Nanobody mutations against an actinomycete carrier domain

The binder covers a mostly helical face of a carrier domain-containing protein from Actinomycetes. Small and hydrophobic side chains occupy the middle of this face, and aspartates and glutamates line much of its rim. The binder is a 122-residue nanobody (VHH). All structures here are computed, and every verdict on binding is a prediction drawn from a modeled interface, with nothing measured.

Target sequence: MTTSDIASLTQDDLTAWCRQAVAELLEIPVADVDPAADFDRLGLDSALAVSLLIDIEERYGVDLPPEALFENPTLNAVSAYLHTAIQQQRGQ

Starting nanobody: QVQLVETGGGLVQAGGSLRLSCAASGNISSFNILGWYRQAPGKQRELVAAISSSDVARYADSVQGRFTISRDNAKNAVYLQMNSLTPEDTAVYFCNAIRLVRGERRTYEEYWGQGTQVTVSS

Predicted starting complex, target first:
Amino acid sequence: MTTSDIASLTQDDLTAWCRQAVAELLEIPVADVDPAADFDRLGLDSALAVSLLIDIEERYGVDLPPEALFENPTLNAVSAYLHTAIQQQRGQ
Amino acid sequence: QVQLVETGGGLVQAGGSLRLSCAASGNISSFNILGWYRQAPGKQRELVAAISSSDVARYADSVQGRFTISRDNAKNAVYLQMNSLTPEDTAVYFCNAIRLVRGERRTYEEYWGQGTQVTVSS
């Protein structure tokens, strides 16, 4: 994914990709991944959350604080955080 | 290289309190996430509480309001204060620590203690 493609992503685009990634990590249907649910309620433990963080950094080419998903514990919160991080690190 | 040792478990009456301690052989300020998990007989291990390096704490719904996680970097220790205990809290409690590691690929290290038994009698 190019730098200009990344800069044009919306928060909804980010939520969709992260939702699919969570579904794969948890081995559940994407429809069962509620973007407003706390990761703990979805069953996303600390090790899986770190795995998701690593996947996000690789996908979008950003450098995130290691605690980012812990401190932003829903897909909606992560997507908003990530959208801001992409604009600041990869363009505007 | 890091060893985690839990203490403070035991037998307690329903409604009682216990404080678990987790001593680390290394510098706990280097960990990004510290936590407590528990495993009851016949059940899968579950997260109870976790705390970030920024002192943000999170709790399982079943313990919210009754349990408090804290850490003391000077003593290299993590604590779990458990109040209003019920028999459903009976489990082996494990200390857990996670550190992200930079290298050619970003990875993580995860460390577990051996566990301490908590038994809550009715």

Numbering is sequential along each chain and follows no antibody scheme. In the starting model, CDR1 and CDR2 lie over target P66, E67, F70 and E71. CDR3 runs along the helix carrying target S46, A47, V50 and I54 and reaches target E57 and D63. Each step mutates the incumbent, the best design so far, and is compared with it.

Step 1. R99L, in CDR3, leaves predicted binding about level. Neither the arginine nor the leucine keeps up a contact with the target, so removing the charge probably has little to act on. A few contacts shift elsewhere without net benefit, and the starting design remains the incumbent.

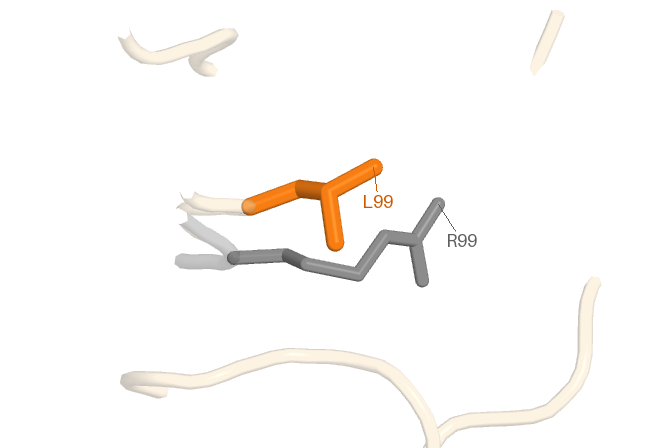
R99L, with no target residue near enough to draw; in the close-ups the old side chain is gray, the new one orange and target residues blue. The close-ups each come from a single predicted structure, whose polar contacts are dashed; the text goes by what most predictions agree on, which may be fewer bonds.

Step 2. S54H, in CDR2, makes no appreciable difference to the prediction and is not kept. The serine hydrogen-bonds to target E71. Histidine preserves that bond and also rests against target E67 and E71, while binder Y37, V56 and I98 each give up some contact. These changes may simply cancel.

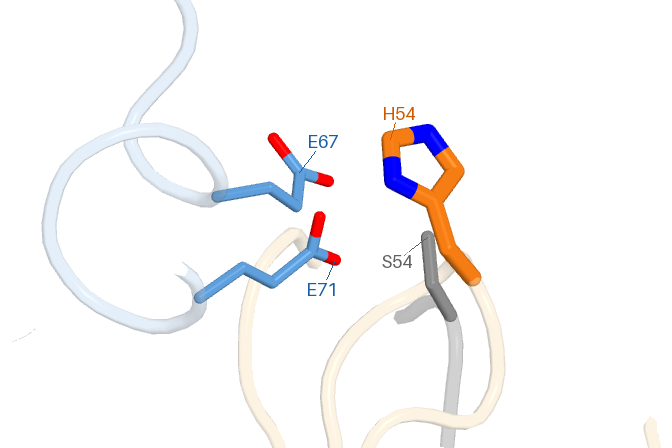
S54H with target E67 and E71.

Step 3. R106M, in CDR3, comes out about even in predicted binding. The arginine forms salt bridges with target E57 and D63 and a hydrogen bond to the backbone of target L64. Methionine gives these up and lies against target I54 and E57, while binder R105 pairs with target E58. Nonpolar contact and the neighboring salt bridge may make up for the lost charge. The incumbent stays.

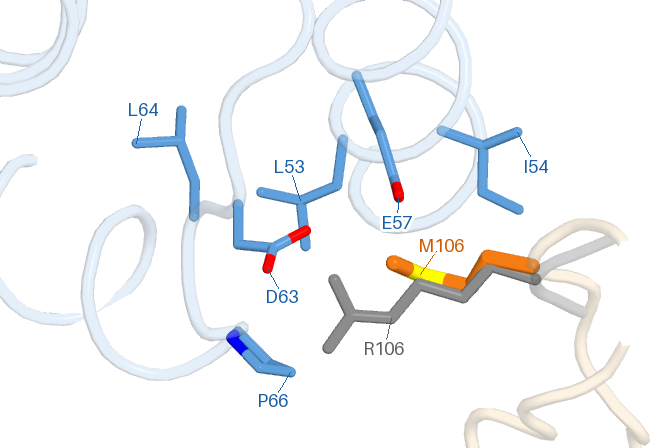
R106M among target L53, I54, E57, D63, L64 and P66.

Step 4. S29A/L100I/R102S, spanning CDR1 and CDR3, gives a predicted gain and becomes the incumbent. Binder position 29 has no lasting target contact as either residue. At 100, leucine touches target V50, I54 and P66, and the β-branched isoleucine keeps V50 and P66. At 102, serine drops the arginine's salt bridge to target D63, while binder R105 gains one to target E58. The contacts offer no clear explanation, and this step cannot assign the gain to any one mutation.

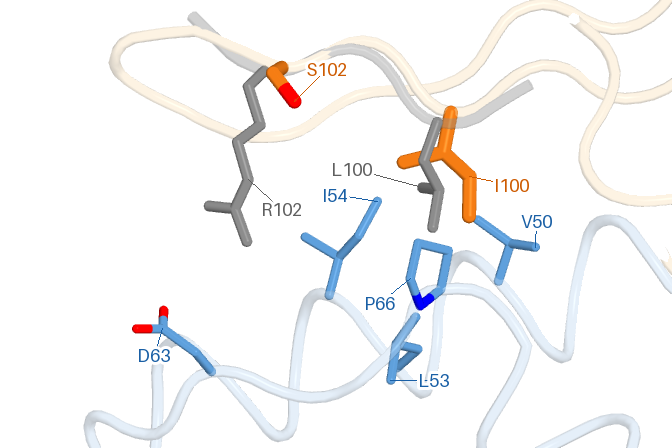
L100I and R102S with target V50, L53, I54, D63 and P66.

Step 5. N32D, in CDR1, brings a predicted gain and is carried forward. The asparagine hydrogen-bonds to target E67, whereas the aspartate only grazes target P66. Around it, binder S54 now bonds to E67, binder I33 settles against P66, and binder R58 trades its salt bridges with target D38 and D40 for a hydrogen bond to the backbone of target L44. An added negative charge is an unlikely fit for an acidic rim, so the benefit may come from this wider reseating.

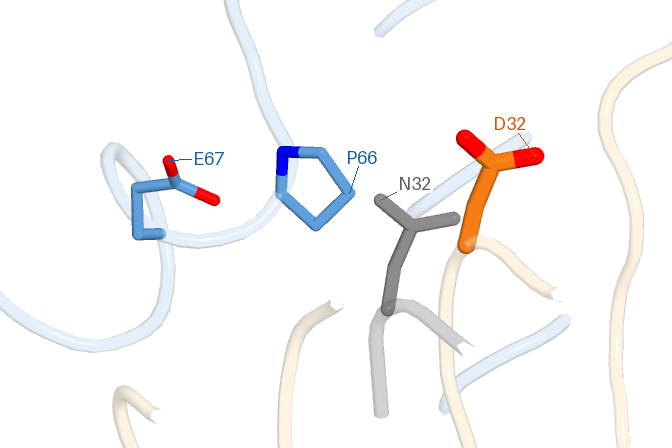
N32D beside target P66 and E67.

Step 6. I33F, in CDR1, causes a large predicted loss. The isoleucine sits against target S46, P66 and F70. Phenylalanine leaves S46 and spreads over target V50, P66, E67 and F70, and binder R58 loses its bond to the target L44 backbone. Although the surroundings are largely hydrophobic, the ring may be too bulky to let the rest of the binder sit as before. I33 is retained.

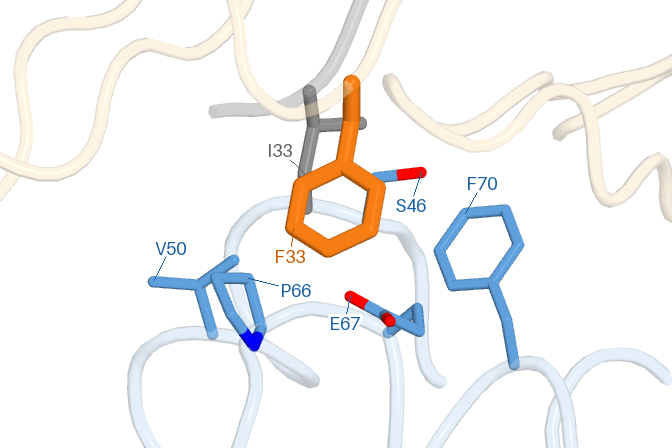
I33F with target S46, V50, P66, E67 and F70.

Step 7. I98E, in CDR3, produces a large predicted loss and is discarded. The isoleucine covers target S46 and A47, near the middle of the face. With glutamate the complex cannot be modeled reliably, so there are no new contacts to read. A likely cause is the cost of burying a carboxylate where an aliphatic side chain sat, on a target that is already acidic.

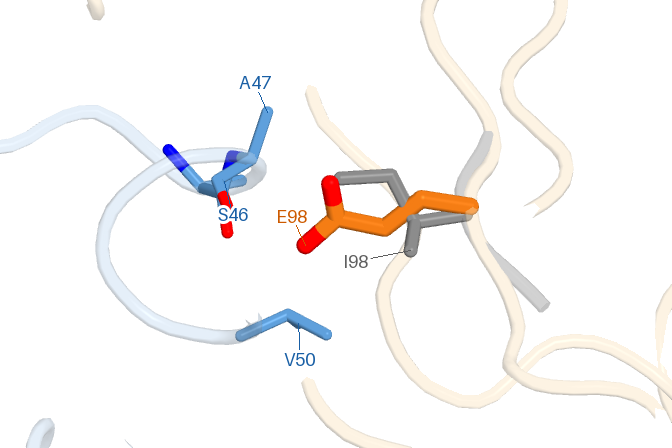
I98E, with the variant laid onto the earlier design's pose, next to target S46, A47 and V50.

Step 8. V56T, in CDR2, is neutral in the prediction. Valine contacts target E67, F70 and E71. Threonine, similar in shape but more polar, holds on to F70 alone, and binder R58 shifts from the target L44 backbone to target D40 and P73. Keeping the contact with the F70 ring may be enough here. The incumbent keeps its valine.

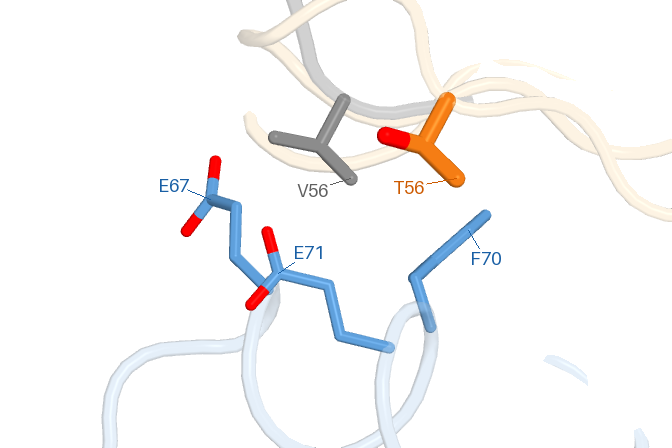
V56T with target E67, F70 and E71.

Step 9. I33Y, in CDR1, leads to a large predicted loss. Tyrosine retains the isoleucine's contacts with target S46, P66 and F70, adds target V50 and hydrogen-bonds to the P66 backbone. As with phenylalanine, however, binder R58 lets go of the target L44 backbone. Two aromatics faring so poorly suggests a limit on size that extra contacts cannot offset. The mutation is dropped.

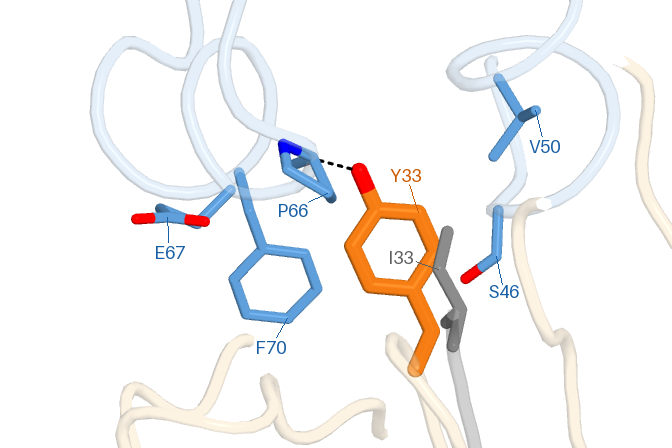
I33Y with target S46, V50, P66, E67 and F70.

Step 10. S54Y, in CDR2, results in a large predicted loss, and the serine stays. Its hydrogen bond to target E67 is replaced by simple contact with the tyrosine. Binder I33 also loses target P66, binder V56 loses target E71, and binder R58 loses the target L44 backbone. Histidine, tolerated on the starting design, still bonded to a glutamate. Tyrosine may fare worse because it adds bulk without such a bond.

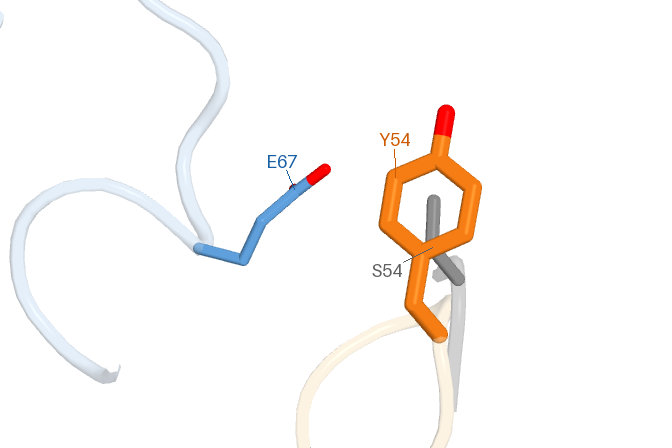
S54Y beside target E67.

Step 11. S102R, in CDR3, yields a predicted gain and makes a new incumbent. Serine has no stable contact with the target, while the restored arginine reaches target D63 and forms a salt bridge. Nothing else changes at the interface, so charge pairing on the acidic rim is the probable cause. This also suggests that the gain in step 4 came from S29A, L100I or both, in spite of R102S.

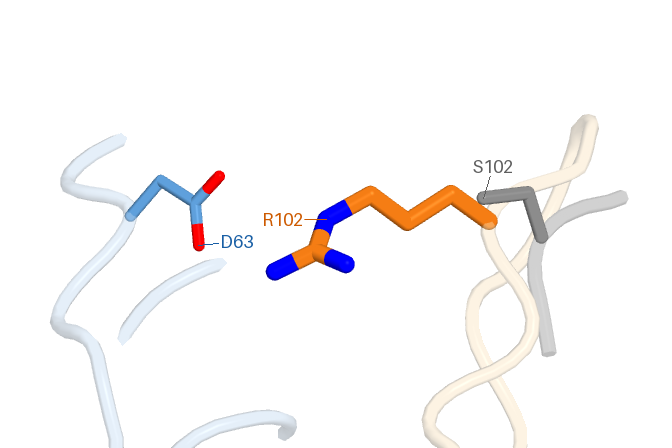
S102R with target D63.

Step 12. A57L, in CDR2, incurs a large predicted loss and is set aside. Alanine and leucine both only brush target F70, so the direct contacts do not explain it. Farther off, binder L47 parts from target D45, and binder R58 and D61 lose their backbone-mediated hydrogen bonds to target L44 and D40, although R58 gains a salt bridge to D40. The larger side chain may disturb how this stretch of the nanobody sits.

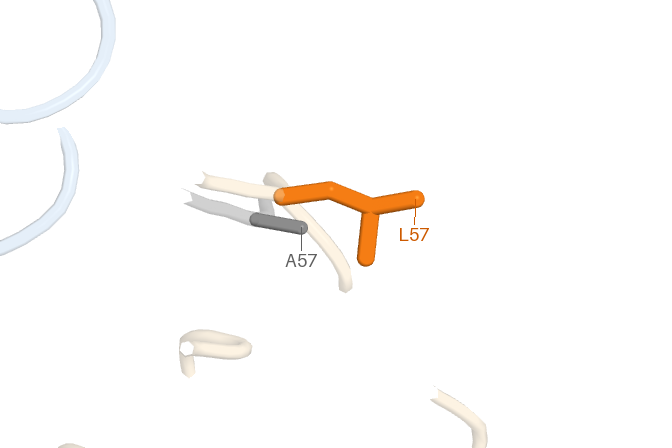
A57L, with no target residue near enough to draw.

Step 13. S52A, in CDR2, has no clear effect on predicted binding. Both residues lie against target E67 and F70, and binder S54 moves into slightly fuller contact with E67. The serine hydroxyl makes no hydrogen bond to the target in the incumbent, which probably explains why another small residue can stand in. The incumbent is unchanged.

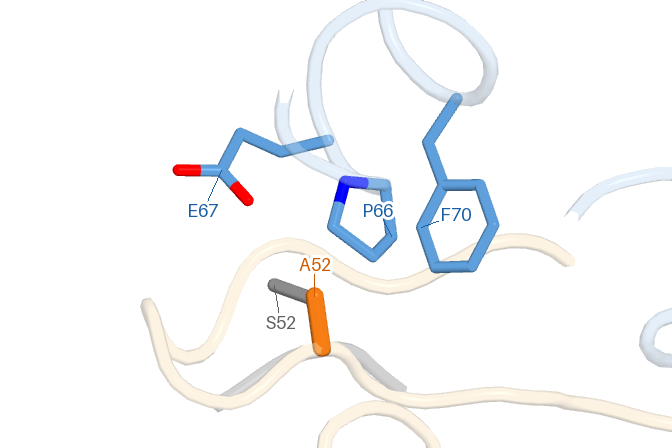
S52A with target P66, E67 and F70.

Step 14. A50L/S52L/R106F, across CDR2 and CDR3, shows a large predicted loss, and none of the three is kept. Binder L50 touches target F70 as the alanine did, and L52 adds target P66 to the serine's E67 and F70. Binder F106 stays against target I54 and E57 but forfeits the salt bridges to E57 and D63. Binder I33, L47 and V56 each lose contact. Since methionine was tolerated at 106, crowding by two leucines near F70 is a plausible cause, but the mutations are not separated.

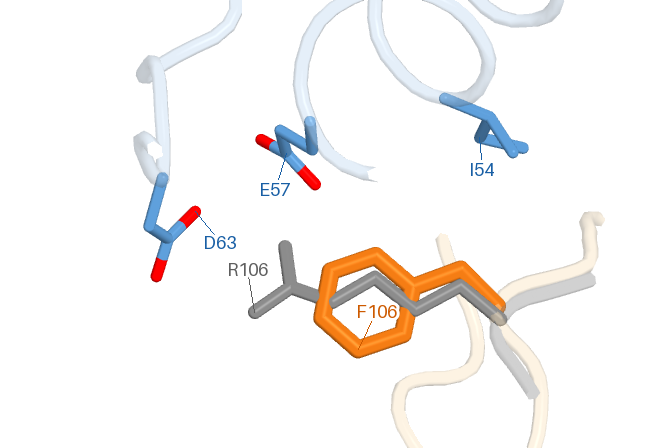
R106F with target I54, E57 and D63.

Step 15. E110Q, in CDR3, leaves the prediction essentially where it was. Glutamate and glutamine each make only a glancing contact with target A47, and the rest of the interface is unaltered. Removing a negative charge might be expected to help against an acidic target, but this one seems too peripheral to matter. E110 remains.

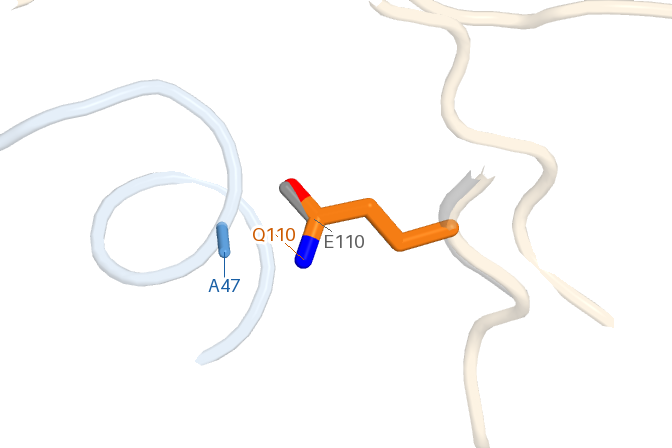
E110Q near target A47.

Step 16. I33T, in CDR1, is about on a par with the incumbent in predicted binding and does not replace it. Of the isoleucine's partners, target S46, P66 and F70, threonine keeps only P66, while binder Y108 gains contact with target I54. Set beside the two aromatics, this suggests that the position tolerates a smaller β-branched residue much more readily than a large ring.

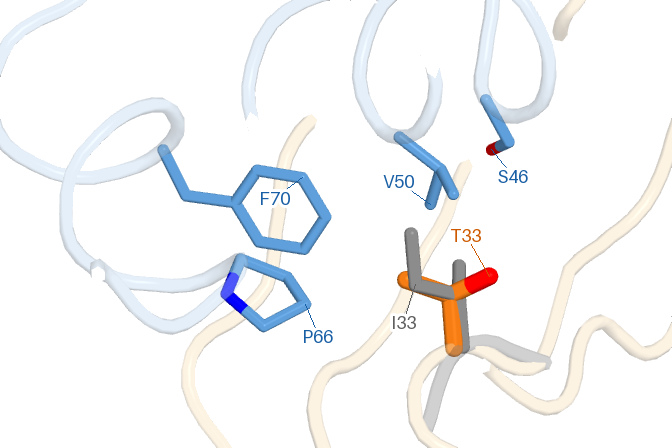
I33T with target S46, V50, P66 and F70.

Step 17. S54R/V101T/R106Y, across CDR2 and CDR3, ends in a large predicted loss and is not adopted. In the incumbent, binder S54 hydrogen-bonds to target E67, V101 has no regular target contact, and R106 pairs with target E57 and D63. The variant yields no trustworthy model of the complex, so contacts cannot show which mutation is responsible.

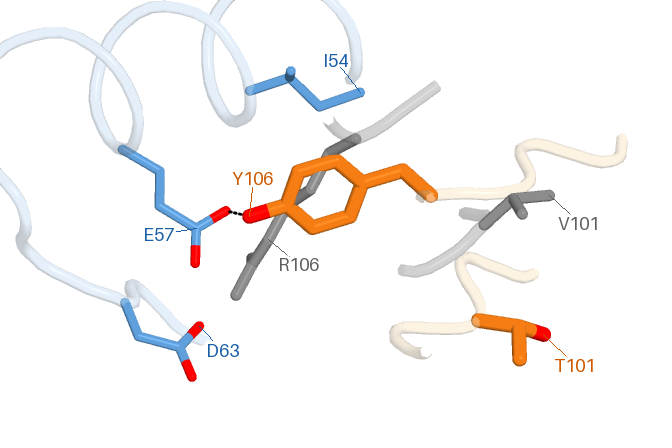
R106Y and V101T with target I54, E57 and D63.

Step 18. Y108W, in CDR3, gives neither a predicted gain nor a loss. Tyrosine rests on target A47 and V50. Tryptophan keeps both, extends to target I54 and hydrogen-bonds to target S51. There appears to be room for a larger ring along this helix, but the added contacts bring no net benefit, and the tyrosine is kept.

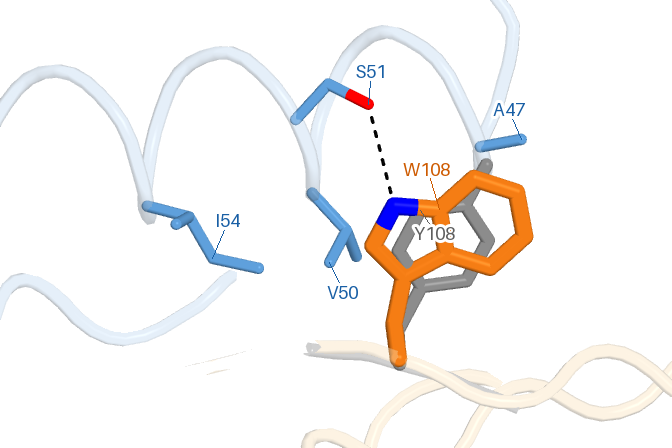
Y108W with target A47, V50, S51 and I54.

Step 19. R106Y, in CDR3, leaves predicted binding much the same, so the incumbent stands. Tyrosine touches target I54, E57 and D63, as arginine does, and replaces the salt bridges with a hydrogen bond to D63. Together with methionine, it suggests that a long or large side chain can serve here without a charge. It also points to S54R, V101T or the combination as the source of the loss in step 17.

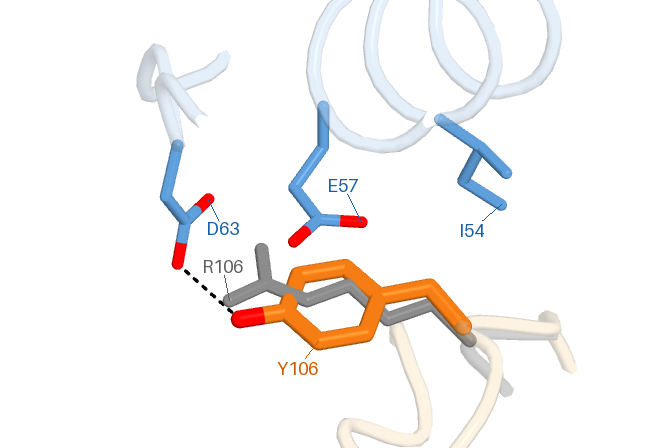
R106Y with target I54, E57 and D63.

The best design overall is the incumbent from step 11. It differs from the start by S29A/N32D/L100I, with R102 removed and later restored. It shows a large predicted gain over the starting nanobody, and its interface is modeled with confidence.

Final nanobody: QVQLVETGGGLVQAGGSLRLSCAASGNIASFDILGWYRQAPGKQRELVAAISSSDVARYADSVQGRFTISRDNAKNAVYLQMNSLTPEDTAVYFCNAIRIVRGERRTYEEYWGQGTQVTVSS

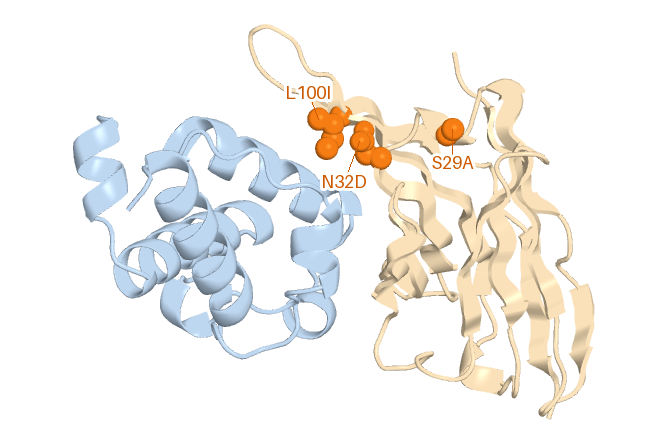
The whole final complex, with the target in pale blue, the binder in pale orange and the side chains that differ from the start as orange spheres.

On this target, the predictions favor compact, mostly aliphatic side chains over the middle of the face. Binder I33 fits among target S46, P66 and F70, where threonine is tolerated too. Binder I98 and I100 cover target S46, A47 and V50, with tyrosine or tryptophan alongside at 108. Around target F70, the favored designs keep small residues at binder 50, 52 and 57, and valine or threonine at 56.

At the acidic rim, the predictions favor arginine at binder 102 to pair with target D63, and a hydrogen-bonding residue such as serine at 54, facing target E67 and E71. Binder 106 accepts arginine, methionine or tyrosine against target I54 and E57. Aspartate is preferred to asparagine at binder 32, apparently for indirect reasons.

The changes to avoid, by these predictions, are aromatic rings at binder 33, glutamate at 98, tyrosine at 54 and leucine at 57, along with the combinations A50L/S52L/R106F and S54R/V101T/R106Y. Enlarging a side chain to reach more of this surface gives no predicted gain in itself, and near target P66 and F70 it often comes with a large predicted loss.